# Designing a minibinder against a Bacillales nucleotide kinase

The binder covers a surface where the strands of a Bacillales nucleotide kinase meet a neighbouring helix, and it reaches along the end of the target chain. The starting minibinder has 73 residues. It lays its fourth strand beside a target strand and rests its first helix against nearby side chains. None of these binders has been made or tested: structures and binding effects alike are predictions.

Target sequence: MKKLIMMNGTMGVGKSTVSEQLTKQLKPSIYLDGDWCWKMNPWVFSEENKRMVLGNITYLLNAYLANSCFDYIIFCWVMHQEQIIEEILNRLHGDYELHKMTLMCREEVLRAHILHDVKKESVRSIQ

Starting binder: QLTLRYTRARRSPDDDETVPVLLIEFDDGSRFEIVASRDRRDILIGAYRNLGALVEIIIRFIEDPDFAERVAQ

Folding the sequences together gives this model.
């Protein structure tokens, strides 16, 4: 079973460094950085370009999934919205096991932790 | 060196479902969190200081179904 590893996180969190190390240690593997599909000059963030980039990413990921050479496909990108992740996944074909990982900075961890614990405090205070 | 702790938390204040959280703590007091879903689709990894240790843990999540399943429970 092929494994698709999606490495998500904000810019500067270290996701590309982690993804490159995963690529070196997981064999046989192929690595795609979503930012490679944005290497244009000038950089133009338009609806047409967004559609083109999404199409190119899904084309490449499907090509990797179909190629018998690879057991691991590692995809690194900033995917702030779940909608972007689901759009990619809905366009992928074939049998694979999904591993989605989000790297977070310390501030994001603290915010997520606080939100997760709100209901626990309410239950304790009823005692 | 690493210390592993297991706990449970909600993904958001509006979500009644709790998920297992793996806390990984290093000797200098820094730590990161790994939140695994039951289907292993959504793992949140907090800040880290030791790249080698982080990569090894990620590989274990990818390769060892028993490890991922224990964290998901």
């Amino acid at each position: 079973m092929k494994k698709l590893i999606m490495m998500n996180g904000t810019m500067g969190v270290g996701k590309s460094t982690v993804s490159e190390q995963l690529t070196k240690q997981l064999k046989p593997s192929i690595y795609l950085d979503g930012d490679w599909c944005w290497k244009m000059n000038p950089w133009v963030f338009s609806e047409e370009n967004k559609r083109m980039v999404l199409g190119n990413i899904t084309y490449l990921l499907n090509a990797y999934l179909a190629n018998s050479c690879f057991d691991y496909i590692i995809f690194c990108w900033v995917m702030h919205q779940e909608q972007i992740i689901e759009e990619i996944l809905n366009r992928l074909h074939g049998d694979y096991e999904l591993h989605k990982m989000t790297l977070m900075c310390r501030e994001e961890v603290l915010r997520a932790h606080i939100l997760h614990d709100v209901k626990k405090e309410s239950v304790r205070s009823i005692q | 060196q690493l210390t592993l702790r297991y706990t449970r938390a909600r993904r958001s204040p509006d979500d009644d479902e709790t998920v297992p959280v793996l806390l990984i703590e290093f000797d200098d007091g820094s730590r990161f969190e790994i939140v695994a879903s039951r289907d292993r689709r959504d793992i949140l990894i907090g800040a880290y200081r030791n790249l080698g240790a982080l990569v090894e843990i990620i590989i274990r999540f990818i390769e060892d179904p028993d490890f991922a399943e224990r964290v998901a429970q």

Each step mutates the current lead, meaning the best binder so far. Mutations come in pairs, so an outcome belongs to the pair.

## The first helix and its surroundings

Step 1 changes A to Q at position 47 and I to R at position 62. Binder A47, in a loop, packs against target R106. Binder I62, in the first helix, packs against target I5 and M101 and makes a backbone hydrogen bond to target K3. The predicted call: far worse. No reliable pose emerges. Arginine may be a poor fit for that nonpolar patch, although the loop mutation could also contribute.

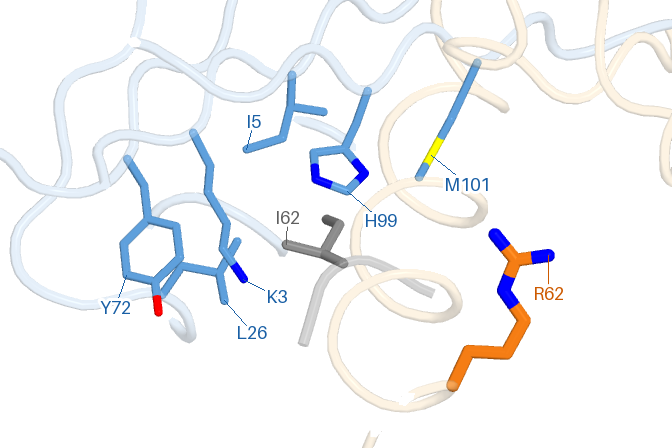
I to R at position 62, overlaid on the earlier pose near target K3, I5 and M101, with the old side chain gray, the new one orange and target residues blue. In every panel, a dashed line is a polar contact in that particular model; the description keeps to bonds found in a majority of the models.

Step 2 makes R to E at position 8 and L to S at position 51. Binder R8 only grazes target K120, while binder L51 lies against T17, V18 and Q21 of the target helix. In simulations, the variant is predicted to bind far less favorably than the current lead. Its placement is uncertain, but serine plausibly offers too little nonpolar surface to cover that helix.

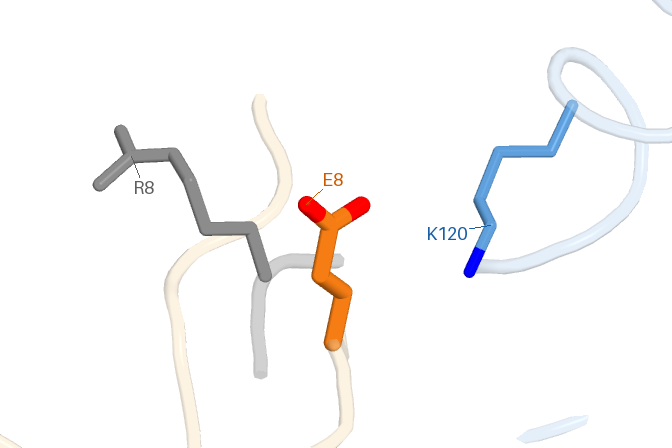
R to E at position 8, overlaid on the earlier pose beside target K120.

Step 3 tries D to T at position 42 and I to R at position 59. Binder D42 rests on target K100, and binder I59 on target L22, Q25 and L26. With these mutations, the modelled binder appears to bind more tightly, and it becomes the current lead. T42 has no steady target contact, and R59 merely brushes its old partners. Binder V55 gains target V18 and L22, and binder I58 gains target M7, while binder E63 loses its salt bridge to target K3. The helix may be settling into a better seat.

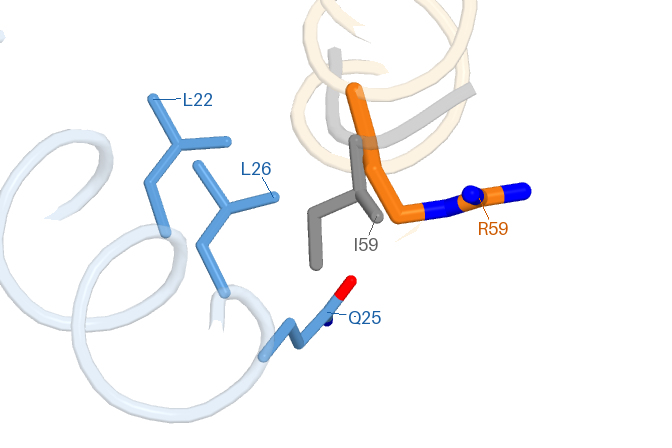
I to R at position 59, with target L22, Q25 and L26.

## The binder's sheet and the helix beside it

Step 4 introduces L to P at position 2 and V to R at position 21. Binder L2 packs on target I126 and shares a backbone hydrogen bond with it; binder V21 grazes target I114. Basically, the pair pushes predicted binding downward. P2 keeps the packing but loses the hydrogen bond, consistent with proline's missing amide hydrogen. R21 gains contacts with target L115 and a salt bridge to target D117, yet binder A9 loses target L115. New contacts do not guarantee a net gain.

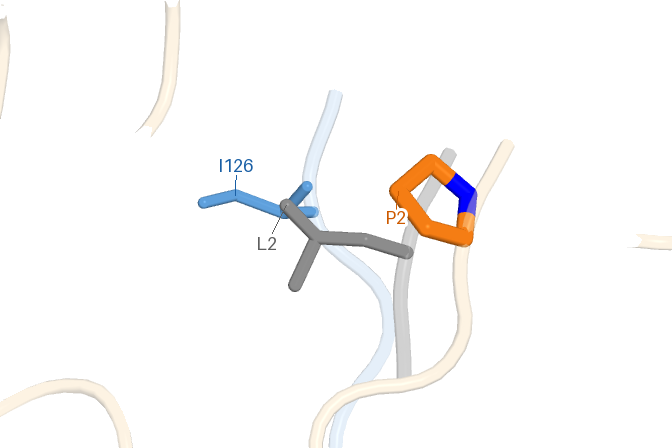
L to P at position 2, beside target I126.

Step 5 combines L to F at position 4 with I to L at position 58. Binder L4 pairs its backbone with target R124 and packs on target I126. Binder I58 touches target M7, L22 and M101. The computed call: worse. F4 makes only glancing contact, L58 keeps only M101, and binder L2 and Y6 lose backbone bonds to the target. Both sites may be sensitive to shape, since both remain hydrophobic.

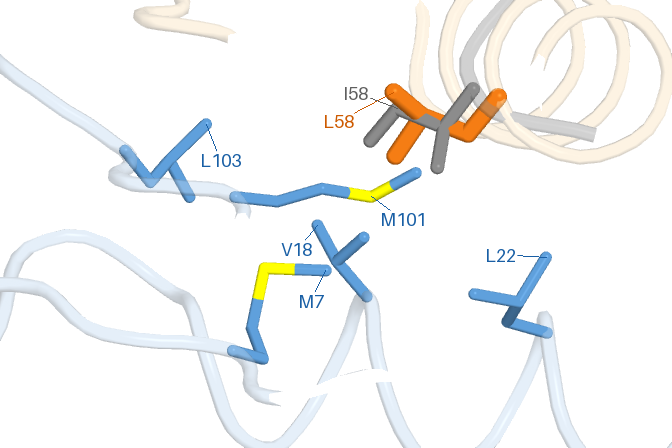
I to L at position 58, among target M7, L22 and M101.

Step 6 makes L to M at position 44 and E to Q at position 63. Binder L44 packs on target M104; binder E63 touches target L26 and hydrogen-bonds to target Y72. The variant is predicted to bind less favorably than the current lead. Q63 retains both contacts and M44 adds target I114, so the local contacts do not explain the decline. Farther away, binder L2 loses its backbone bond to target I126.

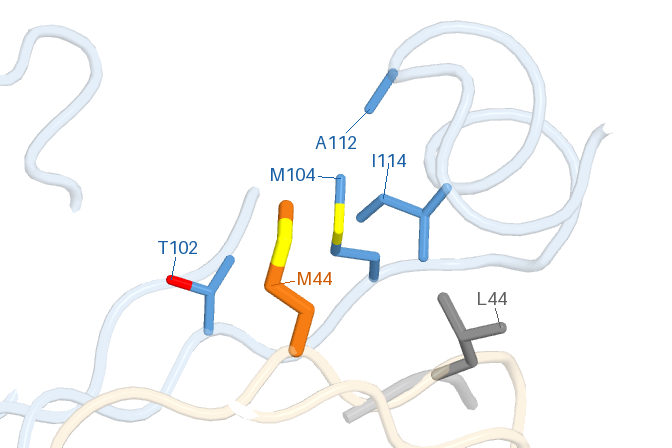
L to M at position 44, near target M104 and I114.

Step 7 pairs L to F at position 4 with V to S at position 55. Binder L4 lies along target R124 and I126, and binder V55 covers target V18, Q21 and L22. With this pair, the binder is predicted to hold the target less tightly, and it has no dependable pose. Serine may give up useful packing, but F4 is now common to two setbacks and could be responsible.

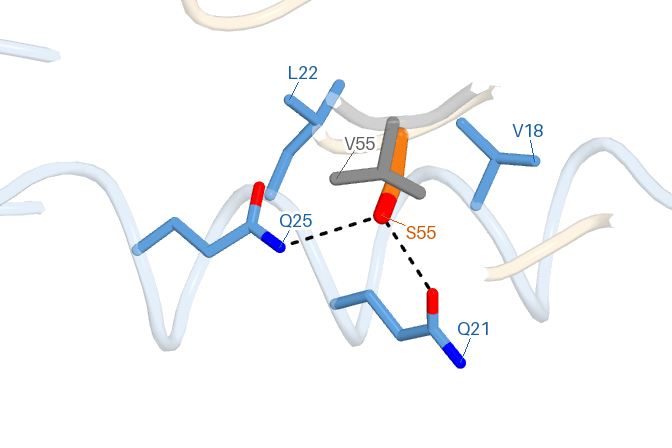
V to S at position 55, facing target V18, Q21, L22 and Q25.

Step 8 changes R to D at position 41 and T to E at position 42. Binder R41 lightly touches target H99 and K100, and binder T42 has no steady partner. In short, these mutations lower predicted binding. D41 grazes target K100. E42 packs on K100 and hydrogen-bonds to target T102, but also approaches target E82, where repulsion between like charges may outweigh those gains.

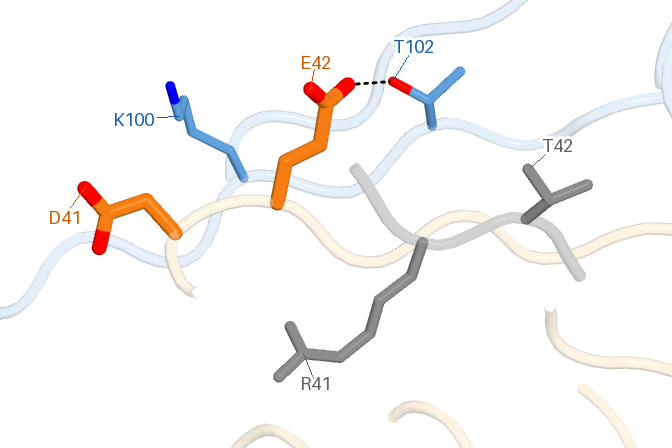
R to D at position 41 and T to E at position 42, near target K100 and T102.

Step 9 tries A to K at position 9 and R to Q at position 60. Binder A9 packs against target L115, and binder R60 skims target I126. The predicted call: worse. The complex cannot be placed with confidence. A long, charged lysine may not fit where a methyl group meets a leucine, though its effect is not isolated.

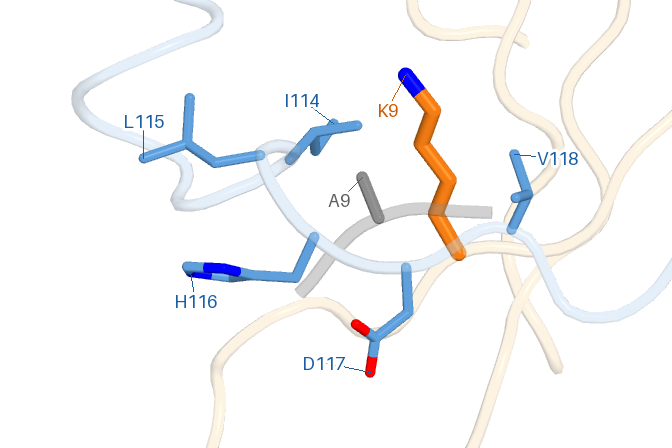
A to K at position 9, beside the target stretch from I114 to V118.

Step 10 makes T to V at position 3 and I to W at position 62. Binder T3 brushes target V123, R124 and S125. Binder I62 sits among target I5, L22, L26, Y72 and M101, with its backbone bonded to target K3. In simulations, this variant is predicted to bind far less favorably than the current lead, and no trustworthy pose results. Both replacements of I62 accompany large losses, suggesting a pocket too snug for either tryptophan or arginine.

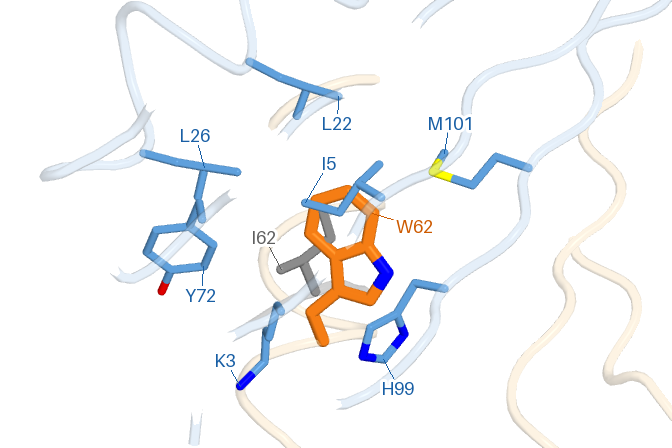
I to W at position 62, surrounded by target I5, L22, L26, Y72 and M101.

## The fourth strand and the binder's framework

Step 11 introduces L to T at position 22 and L to V at position 44. Binder L22 makes no lasting target contact, and binder L44 packs on target M104. With these mutations, the modelled binder appears to bind more tightly, so both are carried forward. T22 stays off the target and V44 keeps M104. Binder F61 gains target M101, while some contacts along the first strand disappear. The contacts give no clear explanation, but threonine and valine both branch at the beta carbon and may stabilize their strands.

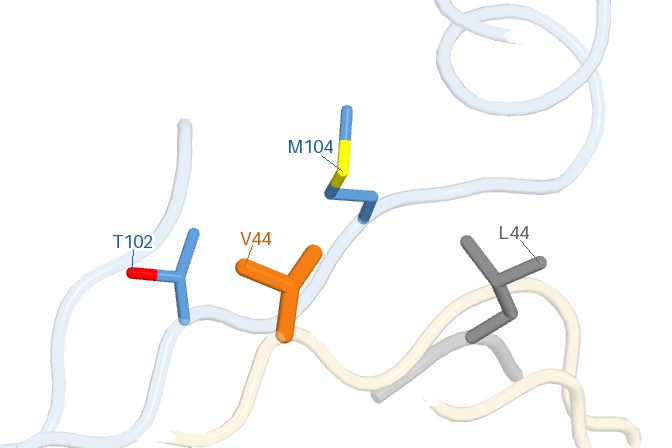
L to V at position 44, near target T102 and M104.

Step 12 changes A to T at position 47 and F to N at position 67. Binder A47 grazes target M104 and C105, and binder F67, in the second helix, has no steady target contact. The pair drives predicted binding sharply downward. Neither new residue engages the target, and the pose shifts. Binder E33 loses its salt bridge to target R106, and binder R41 and E63 lose hydrogen bonds to target K100 and Y72, respectively. The mutations may disturb the binder's own shape.

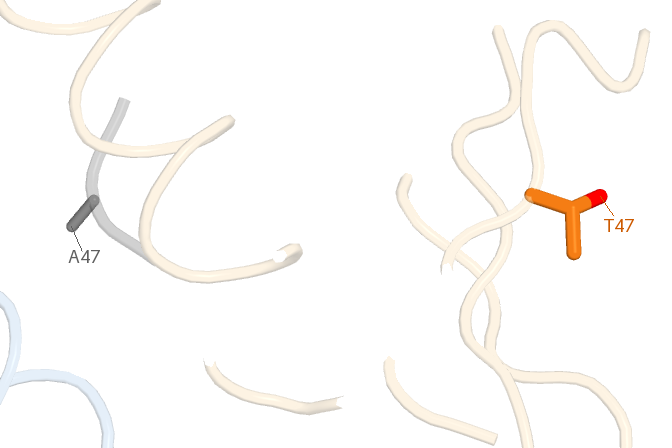
A to T at position 47, with no target residue near enough to draw.

Step 13 pairs V to S at position 19 with R to Q at position 60. Binder V19 has no steady partner on the target, and binder R60 skims target Q127. The computed call: worse. Neither replacement holds a target contact, and the bridge from binder E33 to target R106 disappears, despite small packing gains elsewhere. Serine may weaken the second strand, but Q60 also features in step 9.

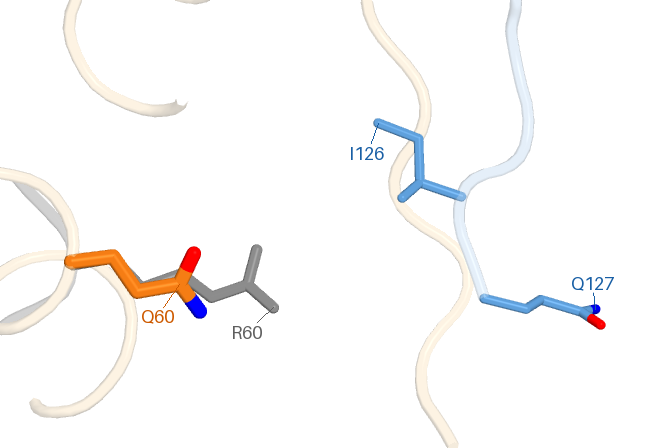
R to Q at position 60, near target I126 and Q127.

Step 14 makes I to T at position 45 and G to R at position 46. Binder I45 forms backbone bonds with target T102 and M104 and packs on target L103; binder G46 grazes target M104. The variant is expected to bind about as favorably as the current lead, which stays in place. T45 keeps only the bond to M104, and R46 finds no steady partner. New packing of binder R40 on target K100 and binder V44 on target V109 may compensate.

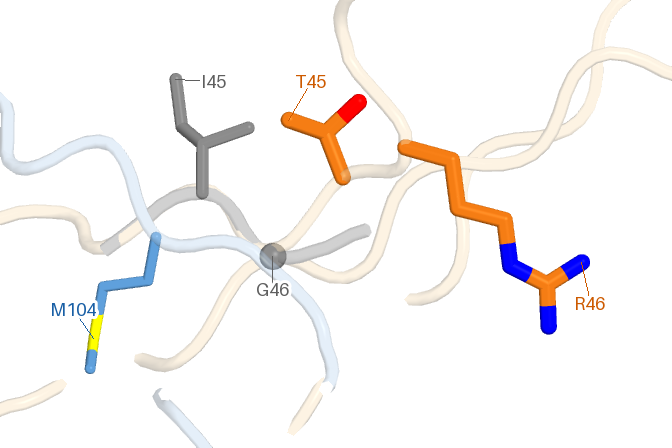
I to T at position 45 and G to R at position 46, beside target M104.

Step 15 tries T to W at position 42 and V to T at position 55. Binder T42 now rests on target K100, and binder V55 on target V18, Q21 and L22. With this pair, the modelled binder appears to bind far more tightly, and it becomes the current lead. W42 packs on target M101 and forms backbone bonds with target K100 and T102, as binder R41 and I43 give up theirs. This suggests that the strand slides by one residue, turning a large nonpolar side chain toward M101. T55 still packs on target Q21 and L22 and adds a hydrogen bond to Q21. Unlike serine, threonine supplies a hydroxyl while keeping valine's branched shape. Either mutation, or both, could account for the gain.

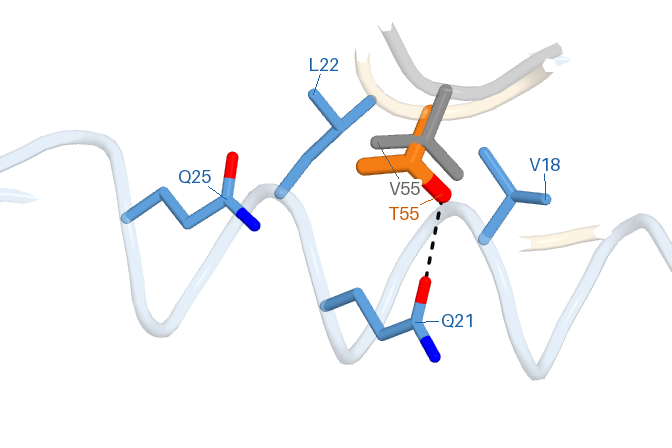
V to T at position 55, facing target V18, Q21, L22 and Q25.

## The loop after the fourth strand and its neighbours

Step 16 introduces L to E at position 23 and A to F at position 47. Neither original residue steadily touches the target. Basically, these mutations push predicted binding far downward. F47 reaches target R106 and E23 stays clear of the target, while binder T7 and R10 lose hydrogen bonds to target K119 and D117, respectively. A charge in the second strand may unsettle the binder's sheet, adding to any cost in the loop.

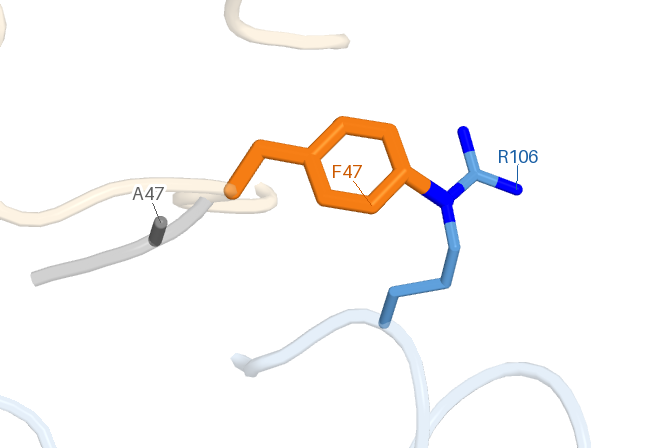
A to F at position 47, beside target R106.

Step 17 combines I to V at position 43 with A to F at position 47. Binder I43 packs on target M104, and binder A47 has no steady partner. The predicted call: worse. V43 keeps M104, F47 only brushes target R106, and binder R10 again loses backbone bonds to target D117. The repeated loss points toward phenylalanine without proving the case.

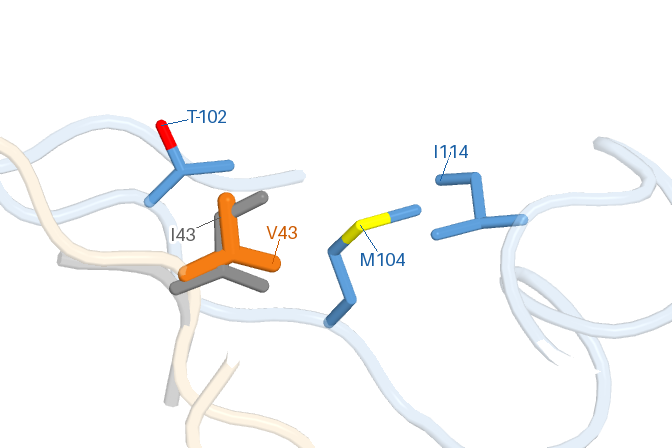
I to V at position 43, near target T102, M104 and I114.

Step 18 pairs I to V at position 43 with A to L at position 53. Binder I43 touches target M104, while binder A53, in the first helix, has no lasting target contact. In simulations, the variant is predicted to bind about as favorably as the current lead, and it is not adopted. V43 retains M104 and L53 stays off the target, though binder R41 loses its salt bridge to target E86. Valine seems tolerated, which makes F47 the likelier cause of the previous decline.

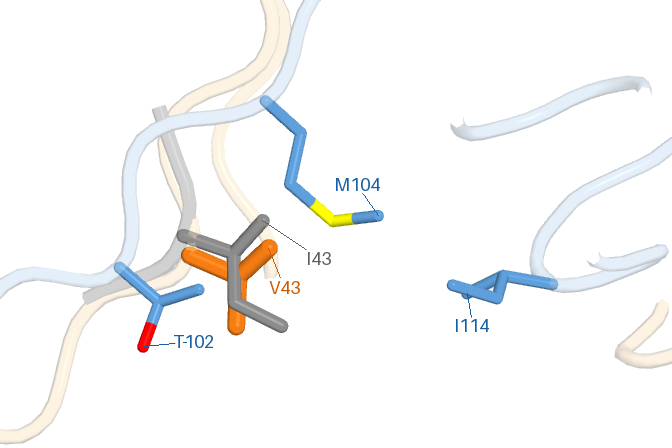
I to V at position 43, with target T102, M104 and I114.

## What this target wants from a binder

The best design is the one from step 15, predicted to bind far better than the start and with a confidently modelled interface. It carries L to T at position 22, D to W at position 42, L to V at position 44, V to T at position 55 and I to R at position 59.

Final binder: QLTLRYTRARRSPDDDETVPVTLIEFDDGSRFEIVASRDRRWIVIGAYRNLGALTEIIRRFIEDPDFAERVAQ

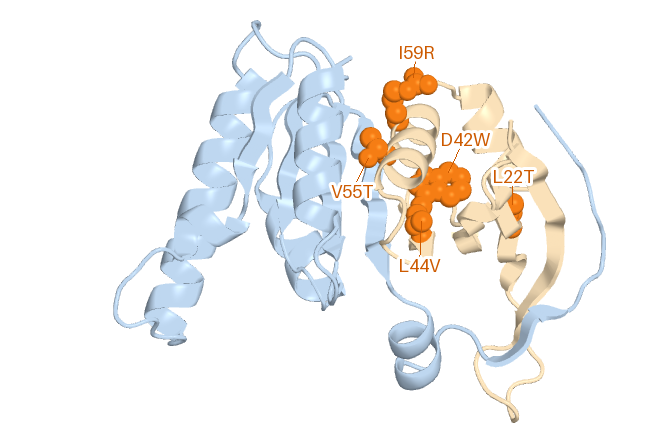
The final complex, with the target pale blue, the binder pale orange and side chains that differ from the start as orange spheres.

The predictions favor backbone pairing along two target stretches. Binder R40, W42, V44 and G46 pair with target K100, T102 and M104, with the large aromatic at position 42 against target M101 and the compact valine at position 44 against target L103. The binder's first strand follows target H116 to I126, and the favored design keeps leucines at positions 2 and 4 and a small residue at position 9.

On the helix, the predictions favor aliphatic side chains at binder positions 51, 58 and 62, covering target V18, M7, L22 and I5, and a small, branched hydrogen-bonding residue at position 55 facing target Q21. Around these, binder R41 complements target E82 and E86, and binder E33 meets target R106.

Although no mutation is tested alone, the predictions argue against bulk or charge at position 62, serine at 51 or 55, proline or phenylalanine early in the first strand, and acidic residues at both 41 and 42. They also favor keeping alanine at position 47 and leaving binder V19, L23 and F67 hydrophobic, probably to support the fold that presents the interface.